# Designing a nanobody against Cmaq_0932

The target is the UPF0147 protein Cmaq_0932, from Thermoprotei.

Target sequence: MSSLASNEANEKIAQALYYLERIIHDMGIPRNIRRAASEAARILRNNEMSPGLRASTVVSLLDDALSDPNMPTYSRVLILQIIAVLEQVKDIVG

Starting nanobody, numbered sequentially along the chain: EVQLVESGGGVVQPGGSLRLSCAASGFTLSFYGMYWYRQAAGIERELIASINIRGRTVYVDSVKGRFTISRDNSENTMYLQMNSLRAEDTGLYYCTANTPLFYGYLSDEEYYYWGQGTLVTVSS

All structures and binding outcomes here are computational predictions, not measurements.

## Round 1: N52S and V58A

Both edits shorten side chains in the binder's CDR2 loop. N52 hydrogen-bonds to target D63, D64 and the S60 backbone, while V58 rests against target S56 and T57.

Compared with the parent sequence, here the starting nanobody, the variant is predicted to bind worse. No reliable binding position emerges. Shorter side chains may fail to reach their partners, but the two effects cannot be separated.

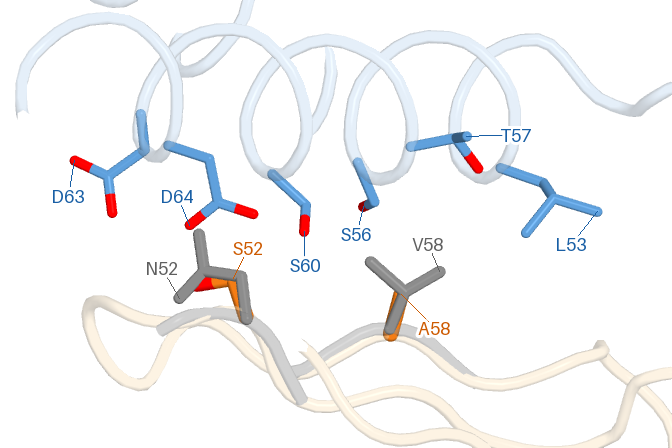
N52S and V58A on the parent pose, with old side chains gray, new ones orange, and target residues, including S56, T57, D63 and D64, blue. The close-ups each come from a single predicted structure, whose polar contacts are dashed; some don't hold up in repeat predictions, and the text doesn't count them.

## Round 2: I53R and R56D

In CDR2, I53 touches target D64 and hydrogen-bonds to it through its backbone. Binder R56 lies against target V59 and S60 and forms a salt bridge with E87, near K90.

The predicted binding outlook is negative, so the parent sequence stays. The variant cannot be placed with confidence. Aspartate at 56 could repel target E87, though I53R may also contribute.

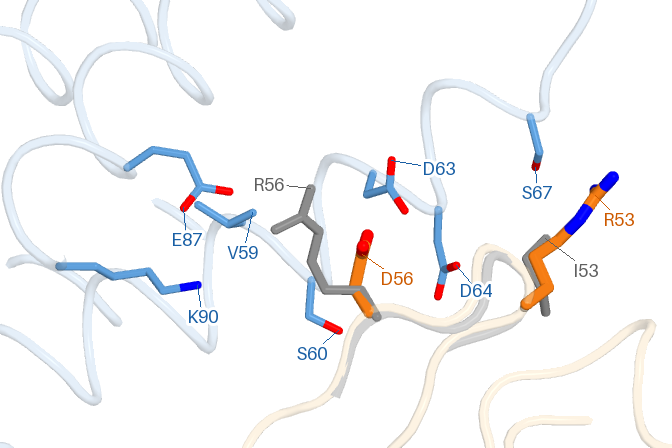
I53R and R56D on the parent pose, near target D64, E87 and K90.

## Round 3: N52R

This edit puts a long, positive side chain where binder N52 hydrogen-bonds to target S60, D63 and D64.

Modelling suggests that N52R makes the binder less potent than the parent sequence, and it is dropped. No dependable complex results. Despite the acidic neighbours, arginine is probably too long to reproduce asparagine's close hydrogen bonds.

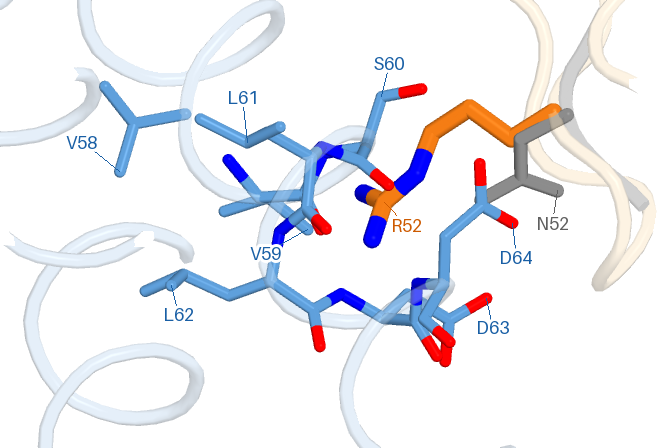
N52R on the parent pose, beside target S60, D63 and D64.

## Round 4: P100A

Alanine replaces P100, a CDR3 residue that makes no lasting contact with the target.

The variant is expected to bind far more avidly and becomes the parent sequence. A100 sits against target R35 and A36, and the binder shifts. Its framework L47 meets target T57, N52 presses against target S60, and R54 gains a backbone hydrogen bond to target D64. Some contacts go, including the bond from binder D61 to target S50. Removing proline's rigid ring plausibly lets the loop settle against the helix.

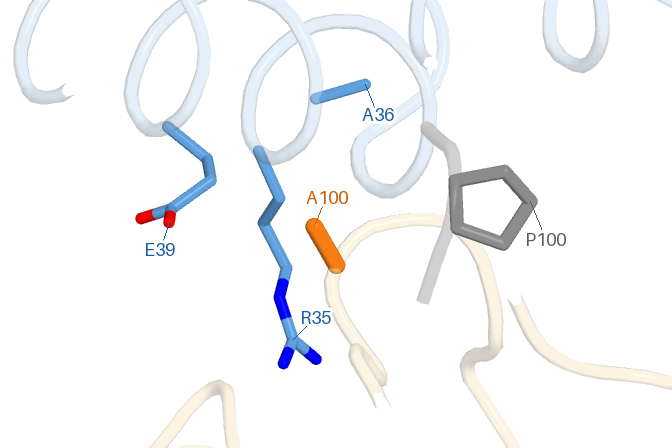
P100A near target R35, A36 and E39, with the old binder laid onto the new pose.

## Round 5: R54N and L101W

R54 in CDR2 forms a salt bridge with target D63. L101 in CDR3 touches target A36, L61, D64 and A65, and its backbone hydrogen-bonds to target N32.

Against the parent sequence, computed binding is far worse, and neither edit is kept. Binder N54 offers target D63 a hydrogen bond in place of the salt bridge, while W101 loses target A36 and L61. Lost charge, added bulk or both could be responsible.

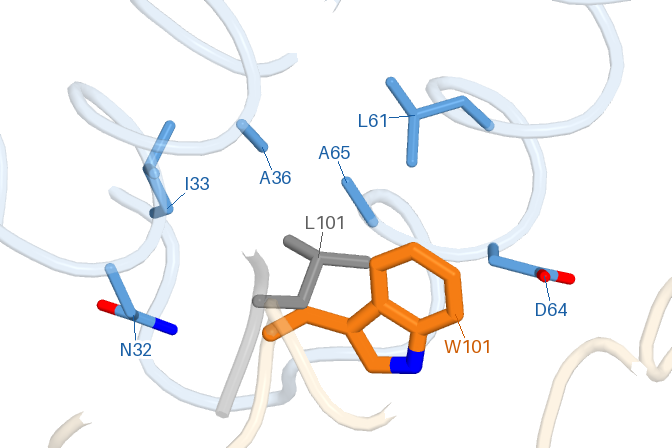
L101W among target N32, A36, L61, D64 and A65.

## Round 6: N98L and L101G

In CDR3, N98 only grazes target E39 and L61. It becomes leucine, while L101 gives up the side chain that touches target A36, L61, D64 and A65.

The predicted outlook is neutral, so the parent sequence stays. Binder L98 meets target L61, and G101 keeps only the backbone bond to target N32. Binder T99, S107 and E110 gain hydrogen bonds to target R35. These gains may offset the lost packing.

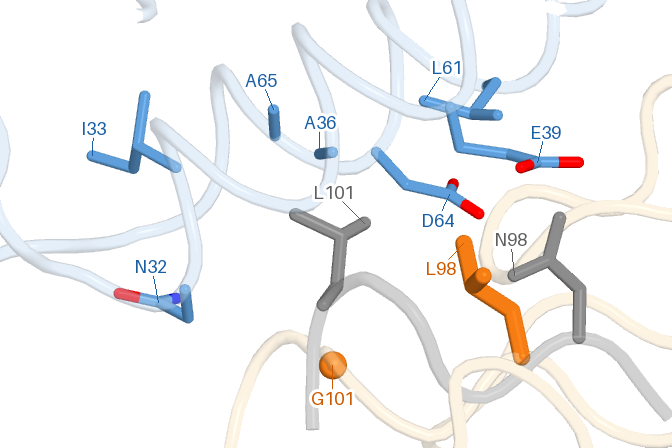
N98L and L101G with target N32, A36, E39 and L61.

## Round 7: I53H and L101E

Two hydrophobic binder residues become polar: I53, which touches target D64, and L101, which lies among target A36, L61, D64 and A65.

The pair is predicted to make the binder far less potent than the parent sequence and is set aside. No convincing pose is found. Glutamate would plausibly be unwelcome between nonpolar residues and an aspartate, but histidine's share is unknown.

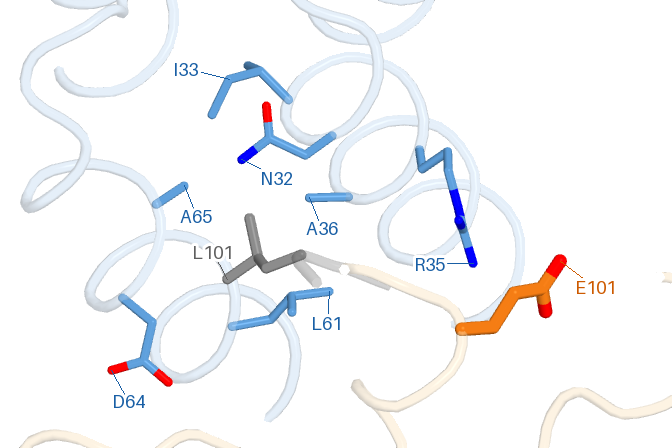
L101E on the parent pose, near target A36, L61 and D64.

## Round 8: R54W and D108L

Both edits exchange a charge for a hydrophobic group. R54 pairs with target D63, and D108 in CDR3 pairs with target R31 and R35.

The variant is expected to bind far less avidly than the parent sequence, which is retained. Its placement is uncertain. Removing salt bridges from both loops at once is a likely cause.

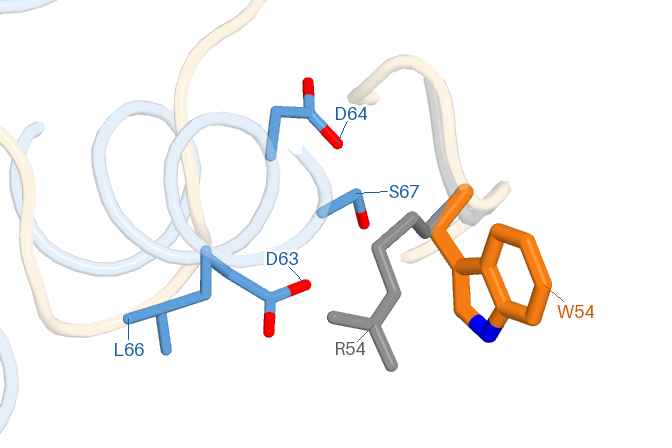
R54W on the parent pose, beside target D63, D64 and S67.

## Round 9: R54L

Here binder R54, the salt-bridge partner of target D63, changes alone.

Predicted binding is far worse than for the parent sequence, so arginine stays. The binder adopts a different pose, with L54 against target Y18. This single edit suggests that arginine's charge pairing helps hold the nanobody at its site.

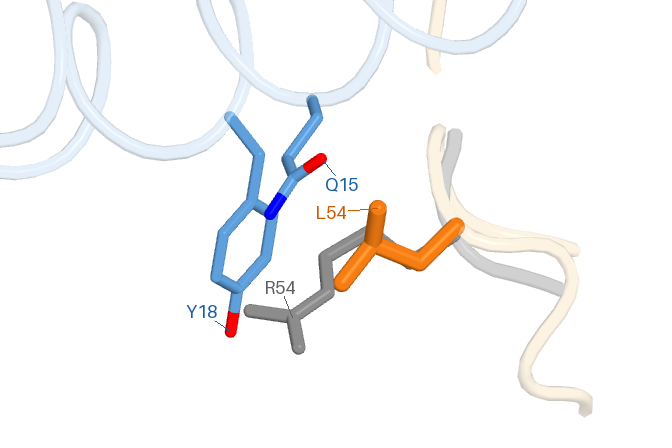
R54L near target Q15 and Y18, with the old binder laid onto the new pose.

## Round 10: Y59K and Y112V

Y59 in CDR2 only brushes target L53. Y112 in CDR3 leans on target E39 and hydrogen-bonds to it.

The computed outlook is strongly negative, and the parent sequence stands. Binder K59 remains marginal, while V112 has no stable contact. The pose shifts, undoing the contacts that binder L47, N52 and R54 gained in round 4. Losing the hold on target E39 may matter, though neither edit is isolated.

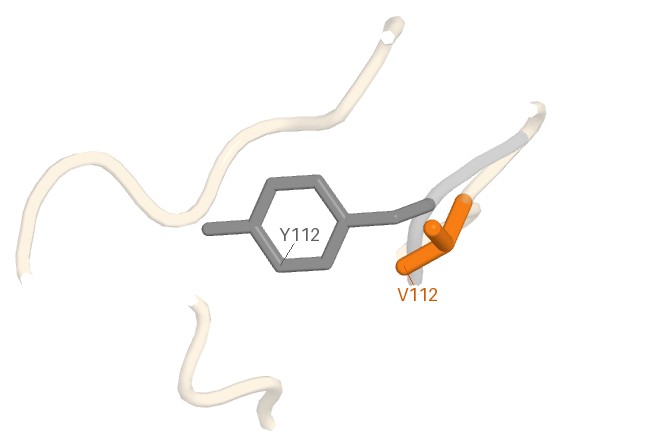
Y112V, with the old binder laid onto the new pose and no target residue close enough to draw.

## Round 11: R54Y and A100W

Aromatic residues replace binder R54, which pairs with target D63, and binder A100, which touches target R35 and A36.

Modelling makes this binder far less potent than the parent sequence, and both edits are dropped. Y54 touches target D63 without a salt bridge. W100 reaches target N32, A36, L61 and A65, but binder L101 loses its hold on target N32, A36 and D64. Tryptophan may displace its neighbour, although losing arginine could suffice to explain the result.

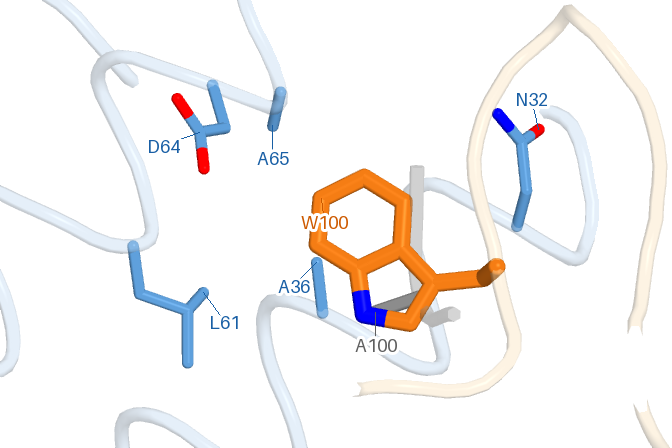
A100W among target N32, A36, L61 and A65, with the old binder laid onto the new pose.

## Round 12: N52I

Isoleucine replaces binder N52, which hydrogen-bonds to target S60, D63 and D64.

The variant is expected to bind far less avidly than the parent sequence and is not kept. It finds no well-defined position. Isoleucine's side chain cannot hydrogen-bond, and together with the serine and arginine variants, this suggests that both polarity and length matter here.

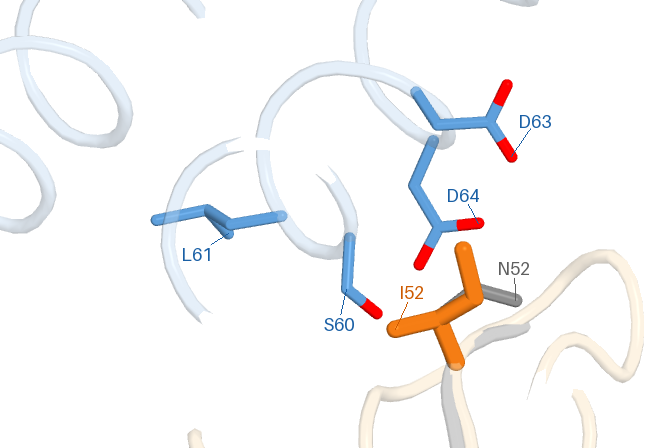
N52I on the parent pose, beside target S60, D63 and D64.

## Round 13: Y112R

Binder Y112, which touches and hydrogen-bonds to target E39, becomes positively charged.

Binding is predicted to be worse than for the parent sequence, so tyrosine stays. Instead of pairing with target E39, R112 lies near target R42, and binder E44 approaches target E48. Repulsion between like charges may compound the lost contact.

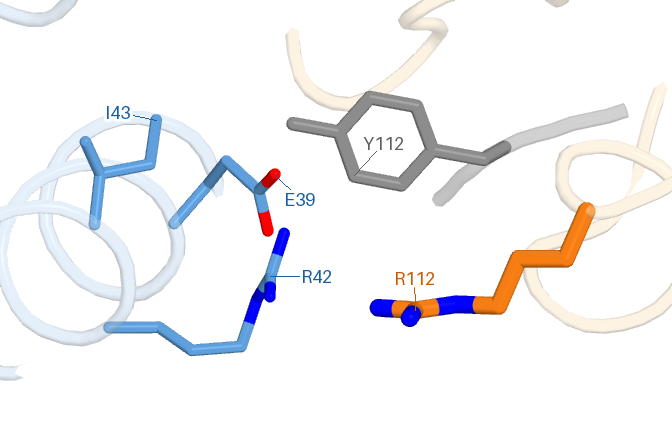
Y112R beside target E39, R42 and I43.

## Round 14: I53R and A100P

Binder I53, against target D64, becomes arginine. Binder A100, against target R35 and A36, returns to proline.

The predicted outlook is strongly negative, leaving the parent sequence unchanged. R53 forms a salt bridge with target D64, but binder N52 loses its hydrogen bond to that residue. P100 disengages, and several contacts revert to the starting pattern. Round 4 points to proline as a cause, and competition for target D64 may add to it.

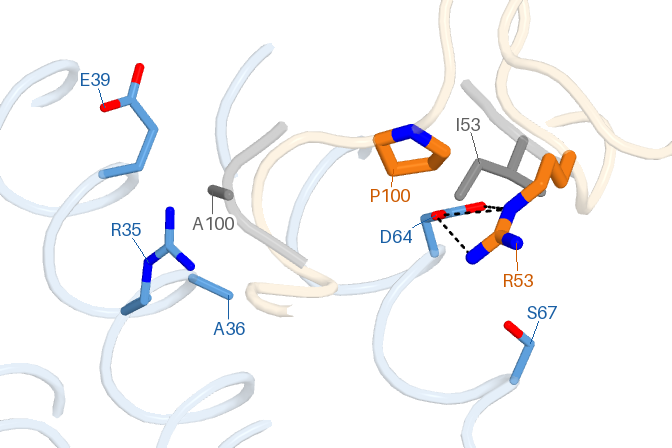
I53R and A100P with target R35, A36 and D64.

## Round 15: Y112F

This edit removes only the hydroxyl from binder Y112, the hydrogen-bond partner of target E39.

Y112F is predicted to render the binder less potent than the parent sequence and is discarded. The remaining ring scarcely reaches target E39, suggesting that the hydroxyl secures the contact in this arrangement of CDR3.

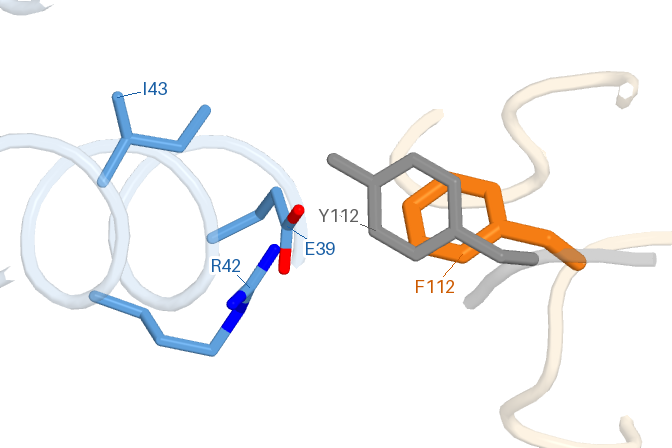
Y112F beside target E39, R42 and I43.

## Round 16: L29F and N98F

L29 in CDR1 has no persistent target contact, and N98 in CDR3 only skims target E39 and L61.

The variant is expected to bind more avidly, and both edits enter the parent sequence. F98 lies against target A36, E39 and L61, while F29 still has no steady partner. Binder A100 takes over the backbone bond to target N32 from L101 and meets target D64 and A65. Binder L101 leaves target A36, and R54 loses its backbone bond to target D64. The ring at 98 probably fills spare room, but an indirect effect of F29 remains possible.

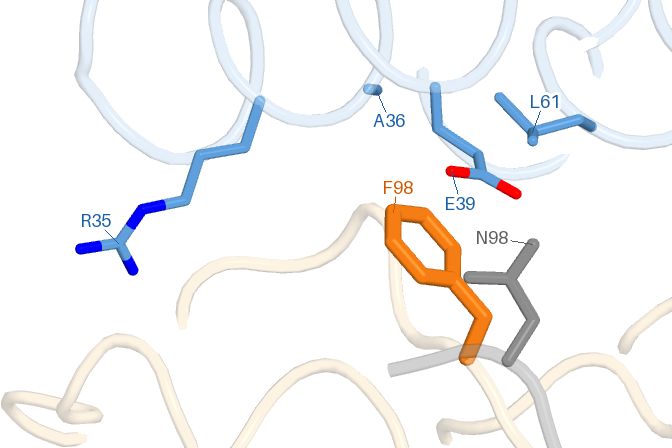
N98F with target R35, A36, E39 and L61.

## Round 17: Y105Q and Y112P

Both edits lie in CDR3. Y105 has no stable target contact, and Y112 now only brushes target E39 and R42.

Computed binding is better than for the parent sequence, and both edits are kept. Neither new residue engages the target steadily. Binder F98 gains contact with target R35 as binder Y111 loses it. Y112 may be dispensable because its hydrogen bond is already gone, but the contacts do not clearly explain the improvement.

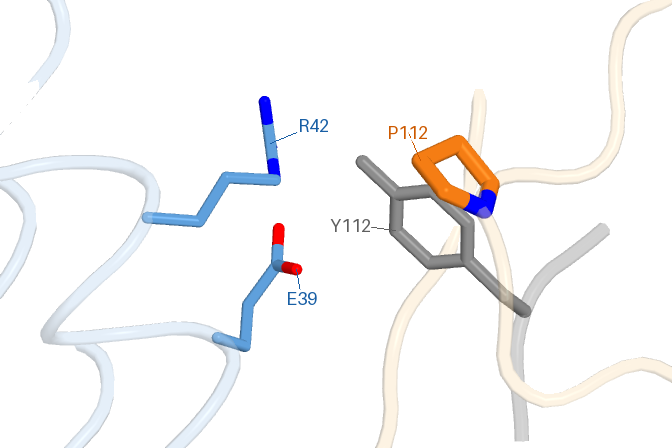
Y112P near target E39 and R42.

## What this target wants from a binder

The best design in the series carries L29F, N98F, P100A, Y105Q and Y112P, and is predicted to bind far better than the start.

Final sequence: EVQLVESGGGVVQPGGSLRLSCAASGFTFSFYGMYWYRQAAGIERELIASINIRGRTVYVDSVKGRFTISRDNSENTMYLQMNSLRAEDTGLYYCTAFTALFYGQLSDEEYPYWGQGTLVTVSS

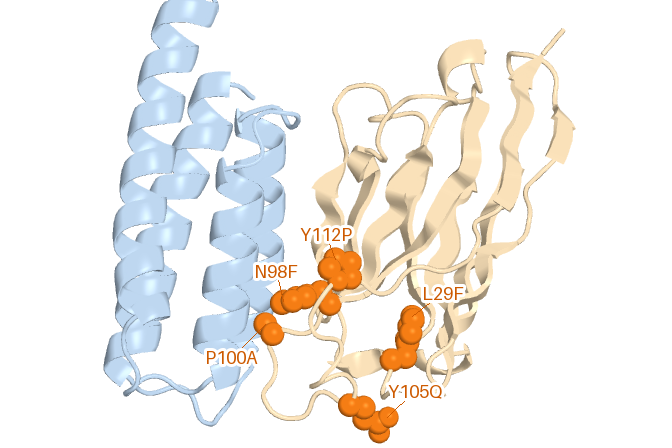
The final complex, with the target pale blue, the binder pale orange, and side chains that differ from the start as orange spheres.

The predictions favor a polar grip by CDR2 on the target helix bearing S60, D63 and D64. Binder N52 supplies compact hydrogen bonding, I53 packs and bonds to target D64, and arginines at 54 and 56 pair with target D63 and E87. Beside them, binder L47, V58 and V60 provide nonpolar packing against target L53, S56 and T57.

In CDR3, the predictions favor a small alanine at 100, which ends up against target N32, D64 and A65. They also appear to favor an aromatic ring at 98, spanning target R35, A36, E39 and L61, though it is tested only alongside L29F. Tyrosine at 112 is preferred while it hydrogen-bonds to target E39, and seems replaceable once that bond is absent.

The predictions argue against replacing binder N52 or R54 and against proline at 100. With less certainty, because the edits come in pairs, they disfavor tryptophan at 100 or 101, acidic residues at 56 or 101, and loss of the charge at 108.